# Substitutions at the interface of an antibody Fv and a calcium-binding protein

The starting design was an antibody Fv that sat across a helical stretch and the neighbouring strands of its target, a protein annotated as calcium binding.

Target sequence: MPTILAHQAPNTPTPVRYPPPMASRGNATLEAKIEEATVDTDGHEDERAGLFARIEEHLAVPFTTTVLGVEVTVRTIDLTADTIVAVCARGHHRQRIGLLDLPLPTPPPDGAGWIDAYRHWAGR

Starting Fv: VH: QVQLVQSGAEVKKPGASVKVSCKASGYTFTSSSIHWVRQAPGQGLEWIGYIKPASGQTYYNQKFKNRVTMTRDTSTSTAYMELSRLRSEDTAVYYCARRVLIRESLRMVLEIWGQGTTLTVSS VL: DIQMTQSPSSLSASVGDRVTITCKASQSLSDGPDSYLNWYQQKPGKAPKLLIYAASILQSGVPSRFSGSGSGTDFTLTISPVQAEDFATYYCQQSADAVWTFGAGTKLELK

The two are predicted to dock like this:
């Protein structure tokens, strides 16, 4: 039965999740986001789609960032067959850039924590 | 059983405002953006914009940016679109639609549509 | 914004005919194998209904007499053979950018 990780797993009963030791709490927060995003998913591509959905829901667009010294506007994000991309513009030029290849501005846009979760999930 | 049910027809005079509602059921309301699309009599579909129900963030077609406001109430699973300073050319059917990610193909589509709300603007 | 040009604006056909509707975008809607082009059908008084997404993939429940093809800026919807229930207006729509746009529509009428 393809039951999702957070609430229907084999532990007896539904497991109570305790916070991990202090040194790993940053990863635990990211892992909690990943778990939420990948509930009811099956396989790596479906998990990426779940993370995409969370990023798309929460990431404030548009925002600007700098790529190789050039300011670009991130207008939205999208899925491709094998990755998540930022749909970027500079003047009349548009380009899709891998979301994890995109430097985030300081301060980051609202919702960028979901990009961090995606980066952690991807091992980058 | 996913449904979007919109508020009833409206008749308004030029210069007034209208607020159309779109109540969602059968899915987690905050999981998908809601798009608004209108269609003037005998004309094609015109995209107005979207709202992300989780954050309340909006993105508007520039044509409407100064006159449209999209909001939502997560406690009632309802999205709203308000259009102000109405003109006769705003006479149209206004649709809400749920943006869905089709997991098998990884494409975003407008799969579920409300029934439409007819707005007539006349003096 | 990405402009979508649909042709023809209307056409007449008989049941059993093969019809072709075209859609041209002002910039590419493709990223490698991925295409960000959808087709909708709309009957009078009804909301639009999704027919085809990703340029060529039929939505669940859509008959195989509908097919989509194309890439880049040029896309085609084909109906073969046309059935009585297919007389409607067809719209292409792009989702490649933050702003989504529709073609002006093609009305398919009974000859």
């Amino acid at each position: 039965m393809p039951t999702i990780l957070a609430h229907q797993a084999p532990n007896t009963p539904t497991p109570v999740r305790y916070p991990p030791p202090m040194a790993s709490r940053g990863n635990a927060t990211l892992e909690a986001k990943i778990e939420e995003a990948t509930v009811d998913t099956d396989g790596h591509e479906d998990e990426r789609a779940g993370l995409f959905a969370r990023i798309e829901e929460h990431l404030a667009v548009p925002f600007t960032t700098t790529v190789l010294g050039v300011e670009v506007t991130v207008r939205t994000i999208d899925l491709t067959a094998d990755t998540i991309v930022a749909v970027c513009a500079r003047g009349h030029h548009r380009q899709r850039i891998g979301l994890l290849d995109l430097p985030l501005p300081t301060p980051p846009p609202d919702g960028a924590g979901w990009i961090d979760a995606y980066r952690h999930w991807a091992g980058r | 059983q996913v449904q979007l049910v919109q508020s009833g027809a409206e008749v308004k005079k030029p210069g007034a405002s209208v607020k159309v509602s779109c109540k969602a059921s059968g899915y987690t309301f905050t999981s998908s953006s809601i798009h608004w699309v209108r269609q003037a009599p005998g004309q094609g579909l015109e995209w107005i914009g979207y709202i992300k129900p989780a954050s309340g963030q909006t993105y508007y077609n520039q044509k409407f940016k100064n006159r449209v406001t999209m909001t939502r109430d997560t406690s009632t699973s309802t999205a709203y679109m308000e259009l102000s300073r109405l003109r006769s050319e705003d006479t149209a059917v206004y649709y809400c639609a749920r943006r869905v990610l089709i997991r098998e193909s990884l494409r975003m589509v407008l799969e579920i549509w409300g029934q439409g709300t007819t707005l007539t603007v006349s003096s | 914004d990405i402009q979508m040009t649909q042709s023809p604006s209307s056409l007449s056909a008989s049941v059993g005919d093969r019809v072709t509707i075209t859609c041209k975008a002002s910039q590419s809607l493709s990223d490698g194998p991925d295409s960000y082009l959808n087709w909708y059908q709309q009957k009078p008084g009804k909301a639009p209904k999704l027919l085809i997404y990703a340029a060529s993939i039929l939505q669940s429940g859509v008959p195989s007499r509908f097919s989509g093809s194309g890439s880049g800026t040029d896309f085609t919807l084909t109906i073969s053979p046309v059935q009585a229930e297919d007389f409607a207006t067809y719209y292409c729509q792009q989702s490649a950018d933050a702003v989504w746009t529709f073609g002006a529509g093609t009305k398919l009428e009974l000859k």

Residues are numbered sequentially along each chain, not by an antibody scheme. All structures here were predicted, and the effects on binding were computed from them rather than measured.

The heavy chain covered the acidic, helical side of the site. CDR-H2 lay against target E56 through A60, while in CDR-H3, heavy R99 and R103 formed salt bridges with target E56 and D46, respectively. Heavy L101, L106 and M108 gathered over a hydrophobic patch around target F52 and L79. The light chain faced the strands, where its CDR-L1 and CDR-L3 met a basic cluster of target R75, R94 and R96.

## Heavy L101I

The heavy L101I mutant was predicted to be a far worse binder than the starting design, which remained the template. The leucine had rested against target F52 and L79, and with isoleucine the Fv could not be placed reliably. These side chains match in size and are both hydrophobic, so shape was the likely problem: branching next to the backbone may fit the patch poorly or disturb CDR-H3.

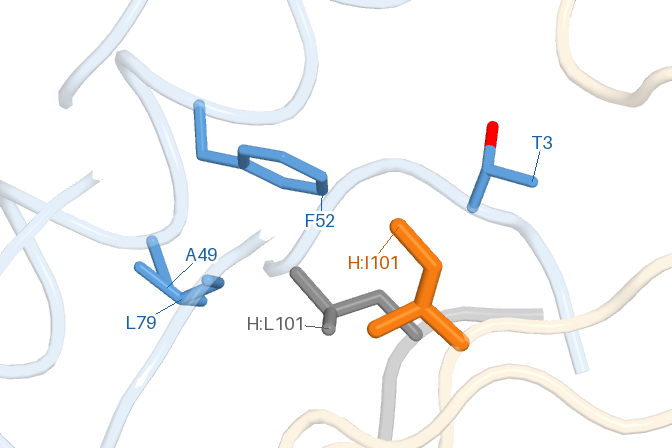
Heavy L101I is shown with the old side chain in gray, the new one in orange, and target T3, A49, F52 and L79 in blue. The close-ups each come from a single predicted structure, whose polar contacts are dashed; only those that persist from model to model count as bonds in the text.

## Heavy L101D

Next came heavy L101D, which greatly worsened modelled binding and was discarded. Again no dependable pose emerged. Aspartate would bring a charge against target F52 and L79, which offer nothing to compensate for its burial. Together, the mutants at this position suggested a need for both the hydrophobicity and the shape of leucine.

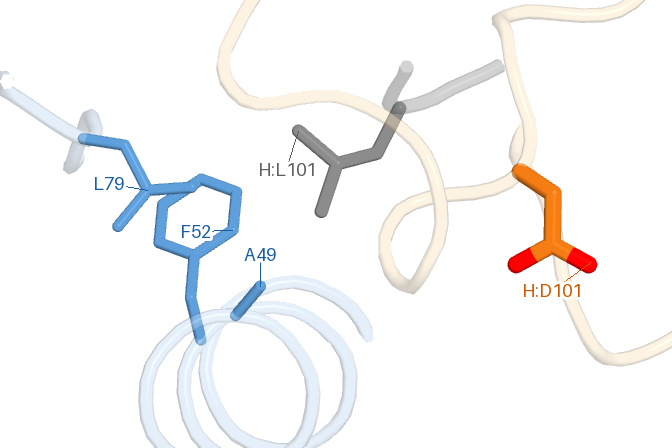
Heavy L101D is laid onto the template's pose beside target A49, F52 and L79.

## Heavy Q57N

As a result of heavy Q57N, predicted affinity increased, and this mutant became the template. The CDR-H2 glutamine had leaned on target A60 and hydrogen-bonded to the backbone of target H58. Asparagine kept the former contact and gave up the bond, so the contacts did not explain the gain. The shorter amide may simply have been easier to accommodate.

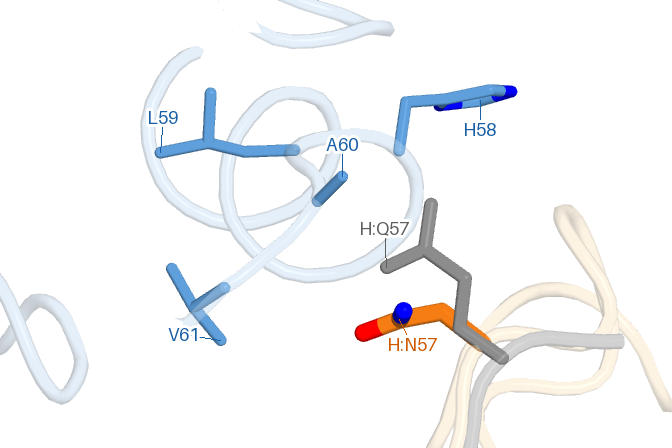
Heavy Q57N is shown near target H58, L59, A60 and V61.

## Heavy N57H and heavy R103H

Computed affinity following heavy N57H and R103H turned out far lower, and neither was kept. In the template, heavy N57 touched target A60, and heavy R103 paired with target D46 while lying against target A49. The mutant had no trustworthy pose. Histidine is shorter than arginine and mostly neutral, making it a poor partner for aspartate, but it is also bulkier than asparagine, so either substitution could have been responsible.

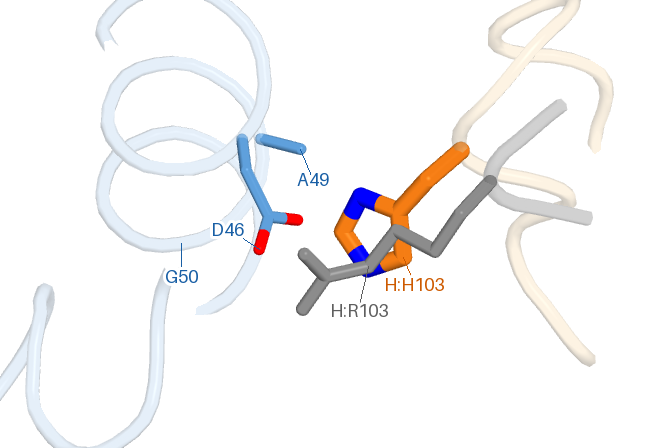
Heavy R103H is superposed on the template's pose near target D46, A49 and G50.

## Heavy R99W

The heavy R99W mutant showed greatly reduced binding in the prediction, leaving the template unchanged. In that template, the arginine formed salt bridges with target E56 and E57, whereas tryptophan offered only a hydrogen bond to target E56.

The surroundings shifted too. Heavy K52 and light D31 gained salt bridges, but heavy S55, heavy R107 and light A96 lost hydrogen bonds. The new contacts apparently could not make up for exchanging a positive charge for a bulky ring beside the glutamates.

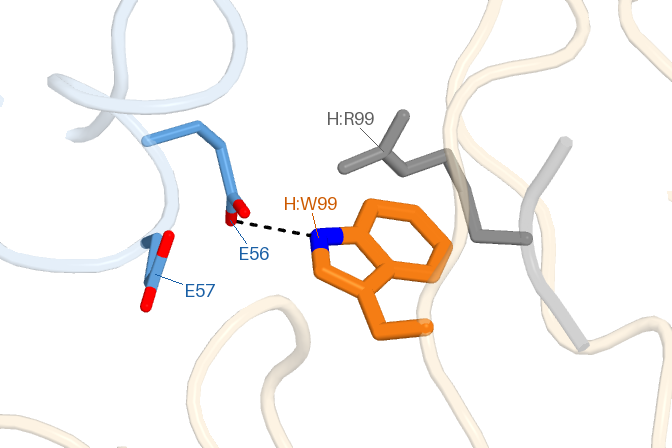
Heavy R99W is shown with target E56 and E57.

## Heavy R107L and light D97N

Against this target, the mutant with heavy R107L and light D97N was a far worse predicted binder than the template, and it was dropped. Heavy R107 had paired with target D78 and hydrogen-bonded to the backbone of target L79, while light D97 had paired with target R75. No convincing complex emerged for the mutant. Removing complementary charges from both chains was a plausible cause, though their separate effects could not be resolved.

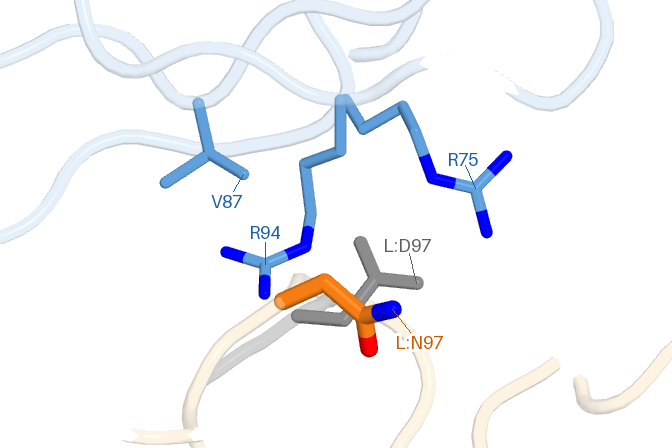
Light D97N is laid onto the template's pose among target R75, V87 and R94.

## Light D31E

Then came light D31E, which improved modelled binding and joined heavy Q57N in the template. This CDR-L1 residue lay against target R96 both before and after, so the contacts gave no clear reason. Glutamate keeps the charge and adds a methylene, which perhaps let it settle more comfortably beside the arginine.

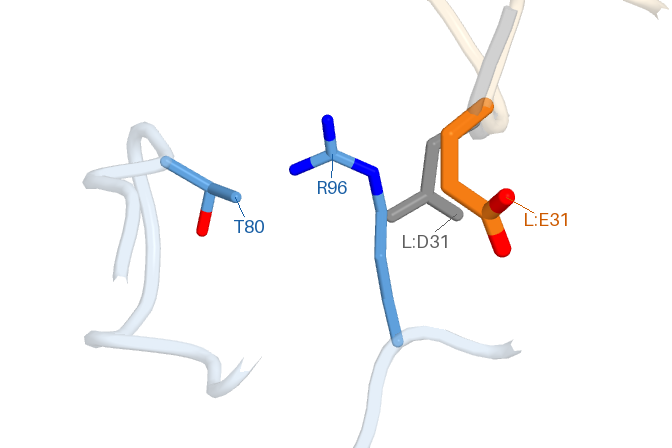
Light D31E is shown beside target T80 and R96.

## Light A98P

With light A98P, predicted affinity decreased sharply, so the alanine stayed. Proline touched target R75 and T76 just as alanine had. However, the backbone of nearby light A96 lost its hydrogen bond to target R96, which now formed a salt bridge with light E31. Proline restricts the main chain and may have pulled CDR-L3 out of a favorable conformation.

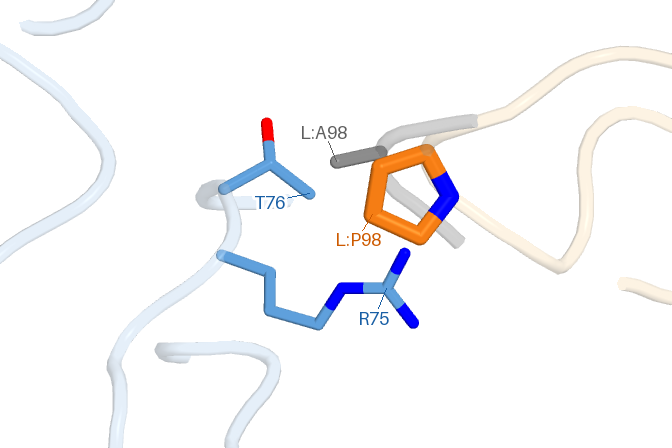
Light A98P is shown against target R75 and T76.

## Heavy K52Y

Modelled affinity after heavy K52Y turned out much lower, and the template kept its lysine. That side chain had lain along target E56 and E57 and hydrogen-bonded to the backbone of target E56 and L59. The tyrosine mutant could not be positioned with confidence. A flexible amine suits the carbonyls exposed at a helix end, and a rigid, neutral ring probably could not reach them in the same way.

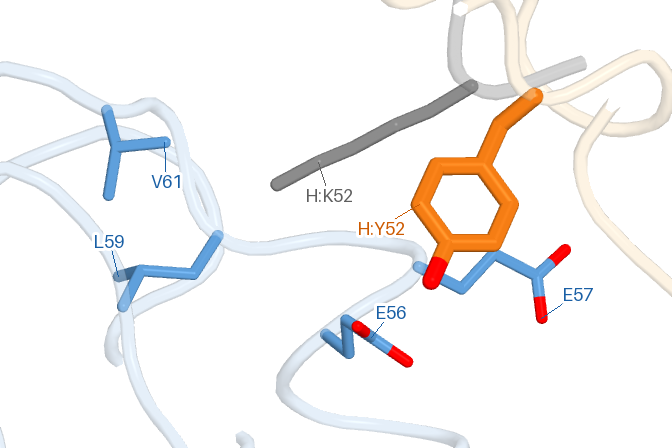
Heavy K52Y is shown with target E56, E57, L59 and V61.

## Heavy R99H

The heavy R99H mutant showed much weaker predicted binding and was set aside. Where arginine had formed a salt bridge with target E56, histidine only grazed it. Heavy R107 also lost its pairing with target D78, and heavy S55 and L106 lost contacts, although heavy L101 and light E31 gained some. Since a small ring fared poorly just as a large one had, arginine's charge and reach seemed to be what mattered.

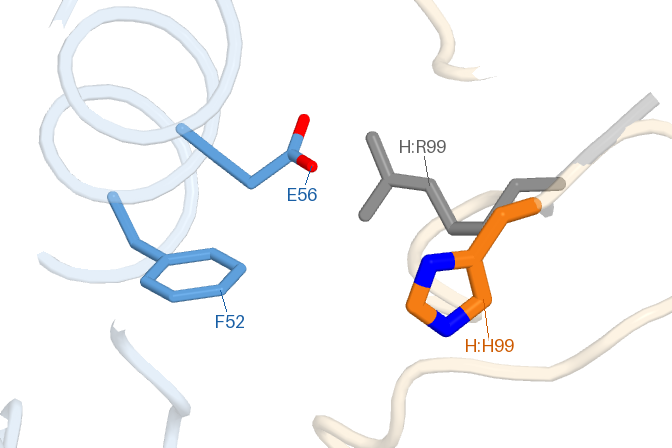
Heavy R99H is shown near target F52 and E56.

## Heavy S32N and heavy R99W

The mutant combining heavy S32N and R99W was computed to be a far worse binder than the template and was not carried forward. In CDR-H1, the serine had just brushed target E57, and asparagine made no lasting contact. Tryptophan scarcely reached target E56, so the salt bridge was gone, and contacts from CDR-H2 thinned as well. Heavy R99W had been damaging alone in an earlier template, making it the likelier cause, and heavy S32N did not rescue it.

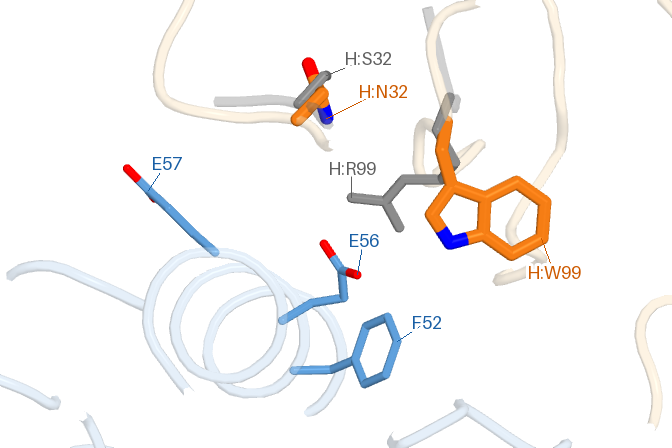
Heavy S32N and R99W are shown with target F52, E56 and E57.

## Heavy S55I and heavy L106G

Next were heavy S55I and L106G, which together improved predicted binding and entered the template. In CDR-H2, serine's hydrogen bond to the backbone of target E57 gave way to isoleucine nestling against target H58 and A60. In CDR-H3, leucine had covered target L79 and A81, whereas glycine only skimmed target D78 and L79.

Heavy N57 and R103 also gained hydrogen bonds to the backbone of target V61 and D46, respectively. Added nonpolar contact, a more flexible CDR-H3, or both may have helped the loops settle, but neither substitution was tested alone.

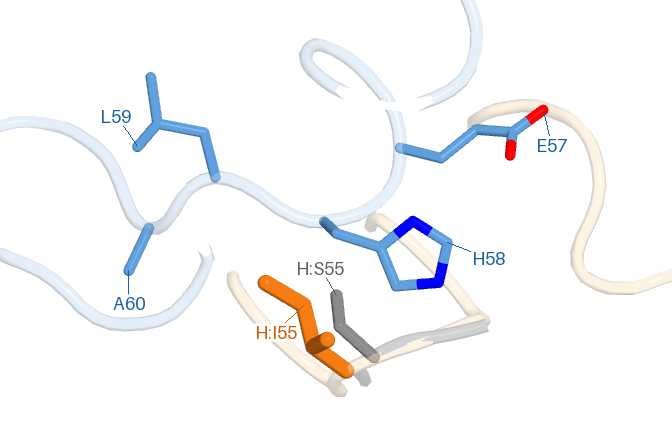
Heavy S55I is shown beside target E57, H58, L59 and A60.

## Heavy Y59K

After heavy Y59K, predicted affinity roughly held, and the template stayed as it was. Tyrosine had rested on target V61 and P62. Lysine gave up those contacts and brought a positive charge near target R75. Both changes looked unfavorable, so the contacts did not account for the tolerance.

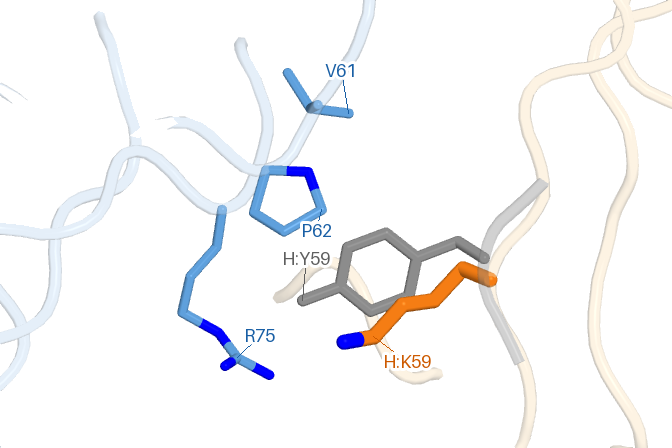
Heavy Y59K is shown with target V61, P62 and R75.

## Light D97W

Computed affinity following light D97W turned out about the same, and the substitution was not adopted. Aspartate's salt bridge with target R75 disappeared. Tryptophan instead hydrogen-bonded to that residue through its own backbone and spread across target V87, R94, Q95 and R96, while heavy Y59 also came against target R75. The broader contact may have offset the lost charge pair.

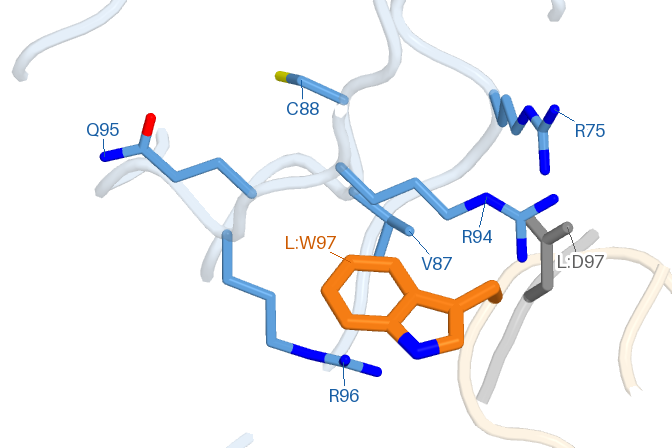
Light D97W is shown among target R75, V87, R94, Q95 and R96.

## The design with heavy S55I, Q57N and L106G and light D31E

The best design carried heavy S55I, Q57N and L106G together with light D31E. It was predicted to bind far better than the starting Fv, and its interface was modelled with confidence.

Final Fv: VH: QVQLVQSGAEVKKPGASVKVSCKASGYTFTSSSIHWVRQAPGQGLEWIGYIKPAIGNTYYNQKFKNRVTMTRDTSTSTAYMELSRLRSEDTAVYYCARRVLIRESGRMVLEIWGQGTTLTVSS VL: DIQMTQSPSSLSASVGDRVTITCKASQSLSEGPDSYLNWYQQKPGKAPKLLIYAASILQSGVPSRFSGSGSGTDFTLTISPVQAEDFATYYCQQSADAVWTFGAGTKLELK

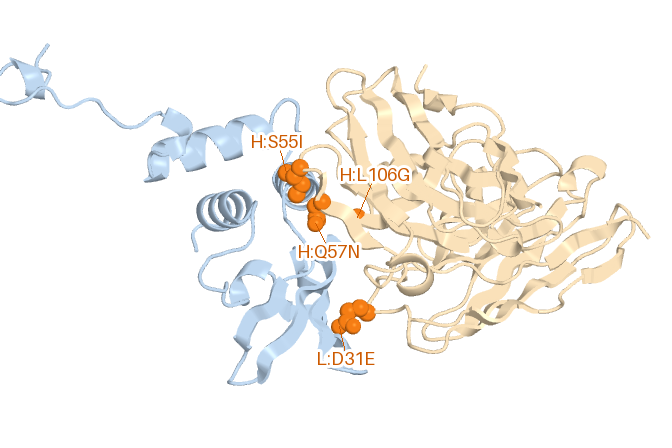
The whole final complex is shown with the target in pale blue, the binder in pale orange, and side chains that differ from the start as orange spheres.

## What this target wants from a binder

The predictions favored long, positive side chains facing the acidic helical region: lysine at heavy 52 for the backbone at the helix end, and arginine at heavy 99 for target E56. They also supported keeping heavy R103 and R107 opposite target D46 and D78, though these were changed only in double mutants. Over target F52, they favored leucine at heavy 101, alongside the untested heavy M108.

Around that core, they preferred asparagine to glutamine at heavy 57, glutamate to aspartate at light 31 beside target R96, and isoleucine at heavy 55 in combination with glycine at heavy 106. Heavy 59 accepted tyrosine or lysine, and light 97 could meet the basic cluster with either aspartate or a broad aromatic ring.

The changes to avoid, by these predictions, were rings in place of heavy K52 or R99, a negative charge or β-branching at heavy 101, and proline at light 98.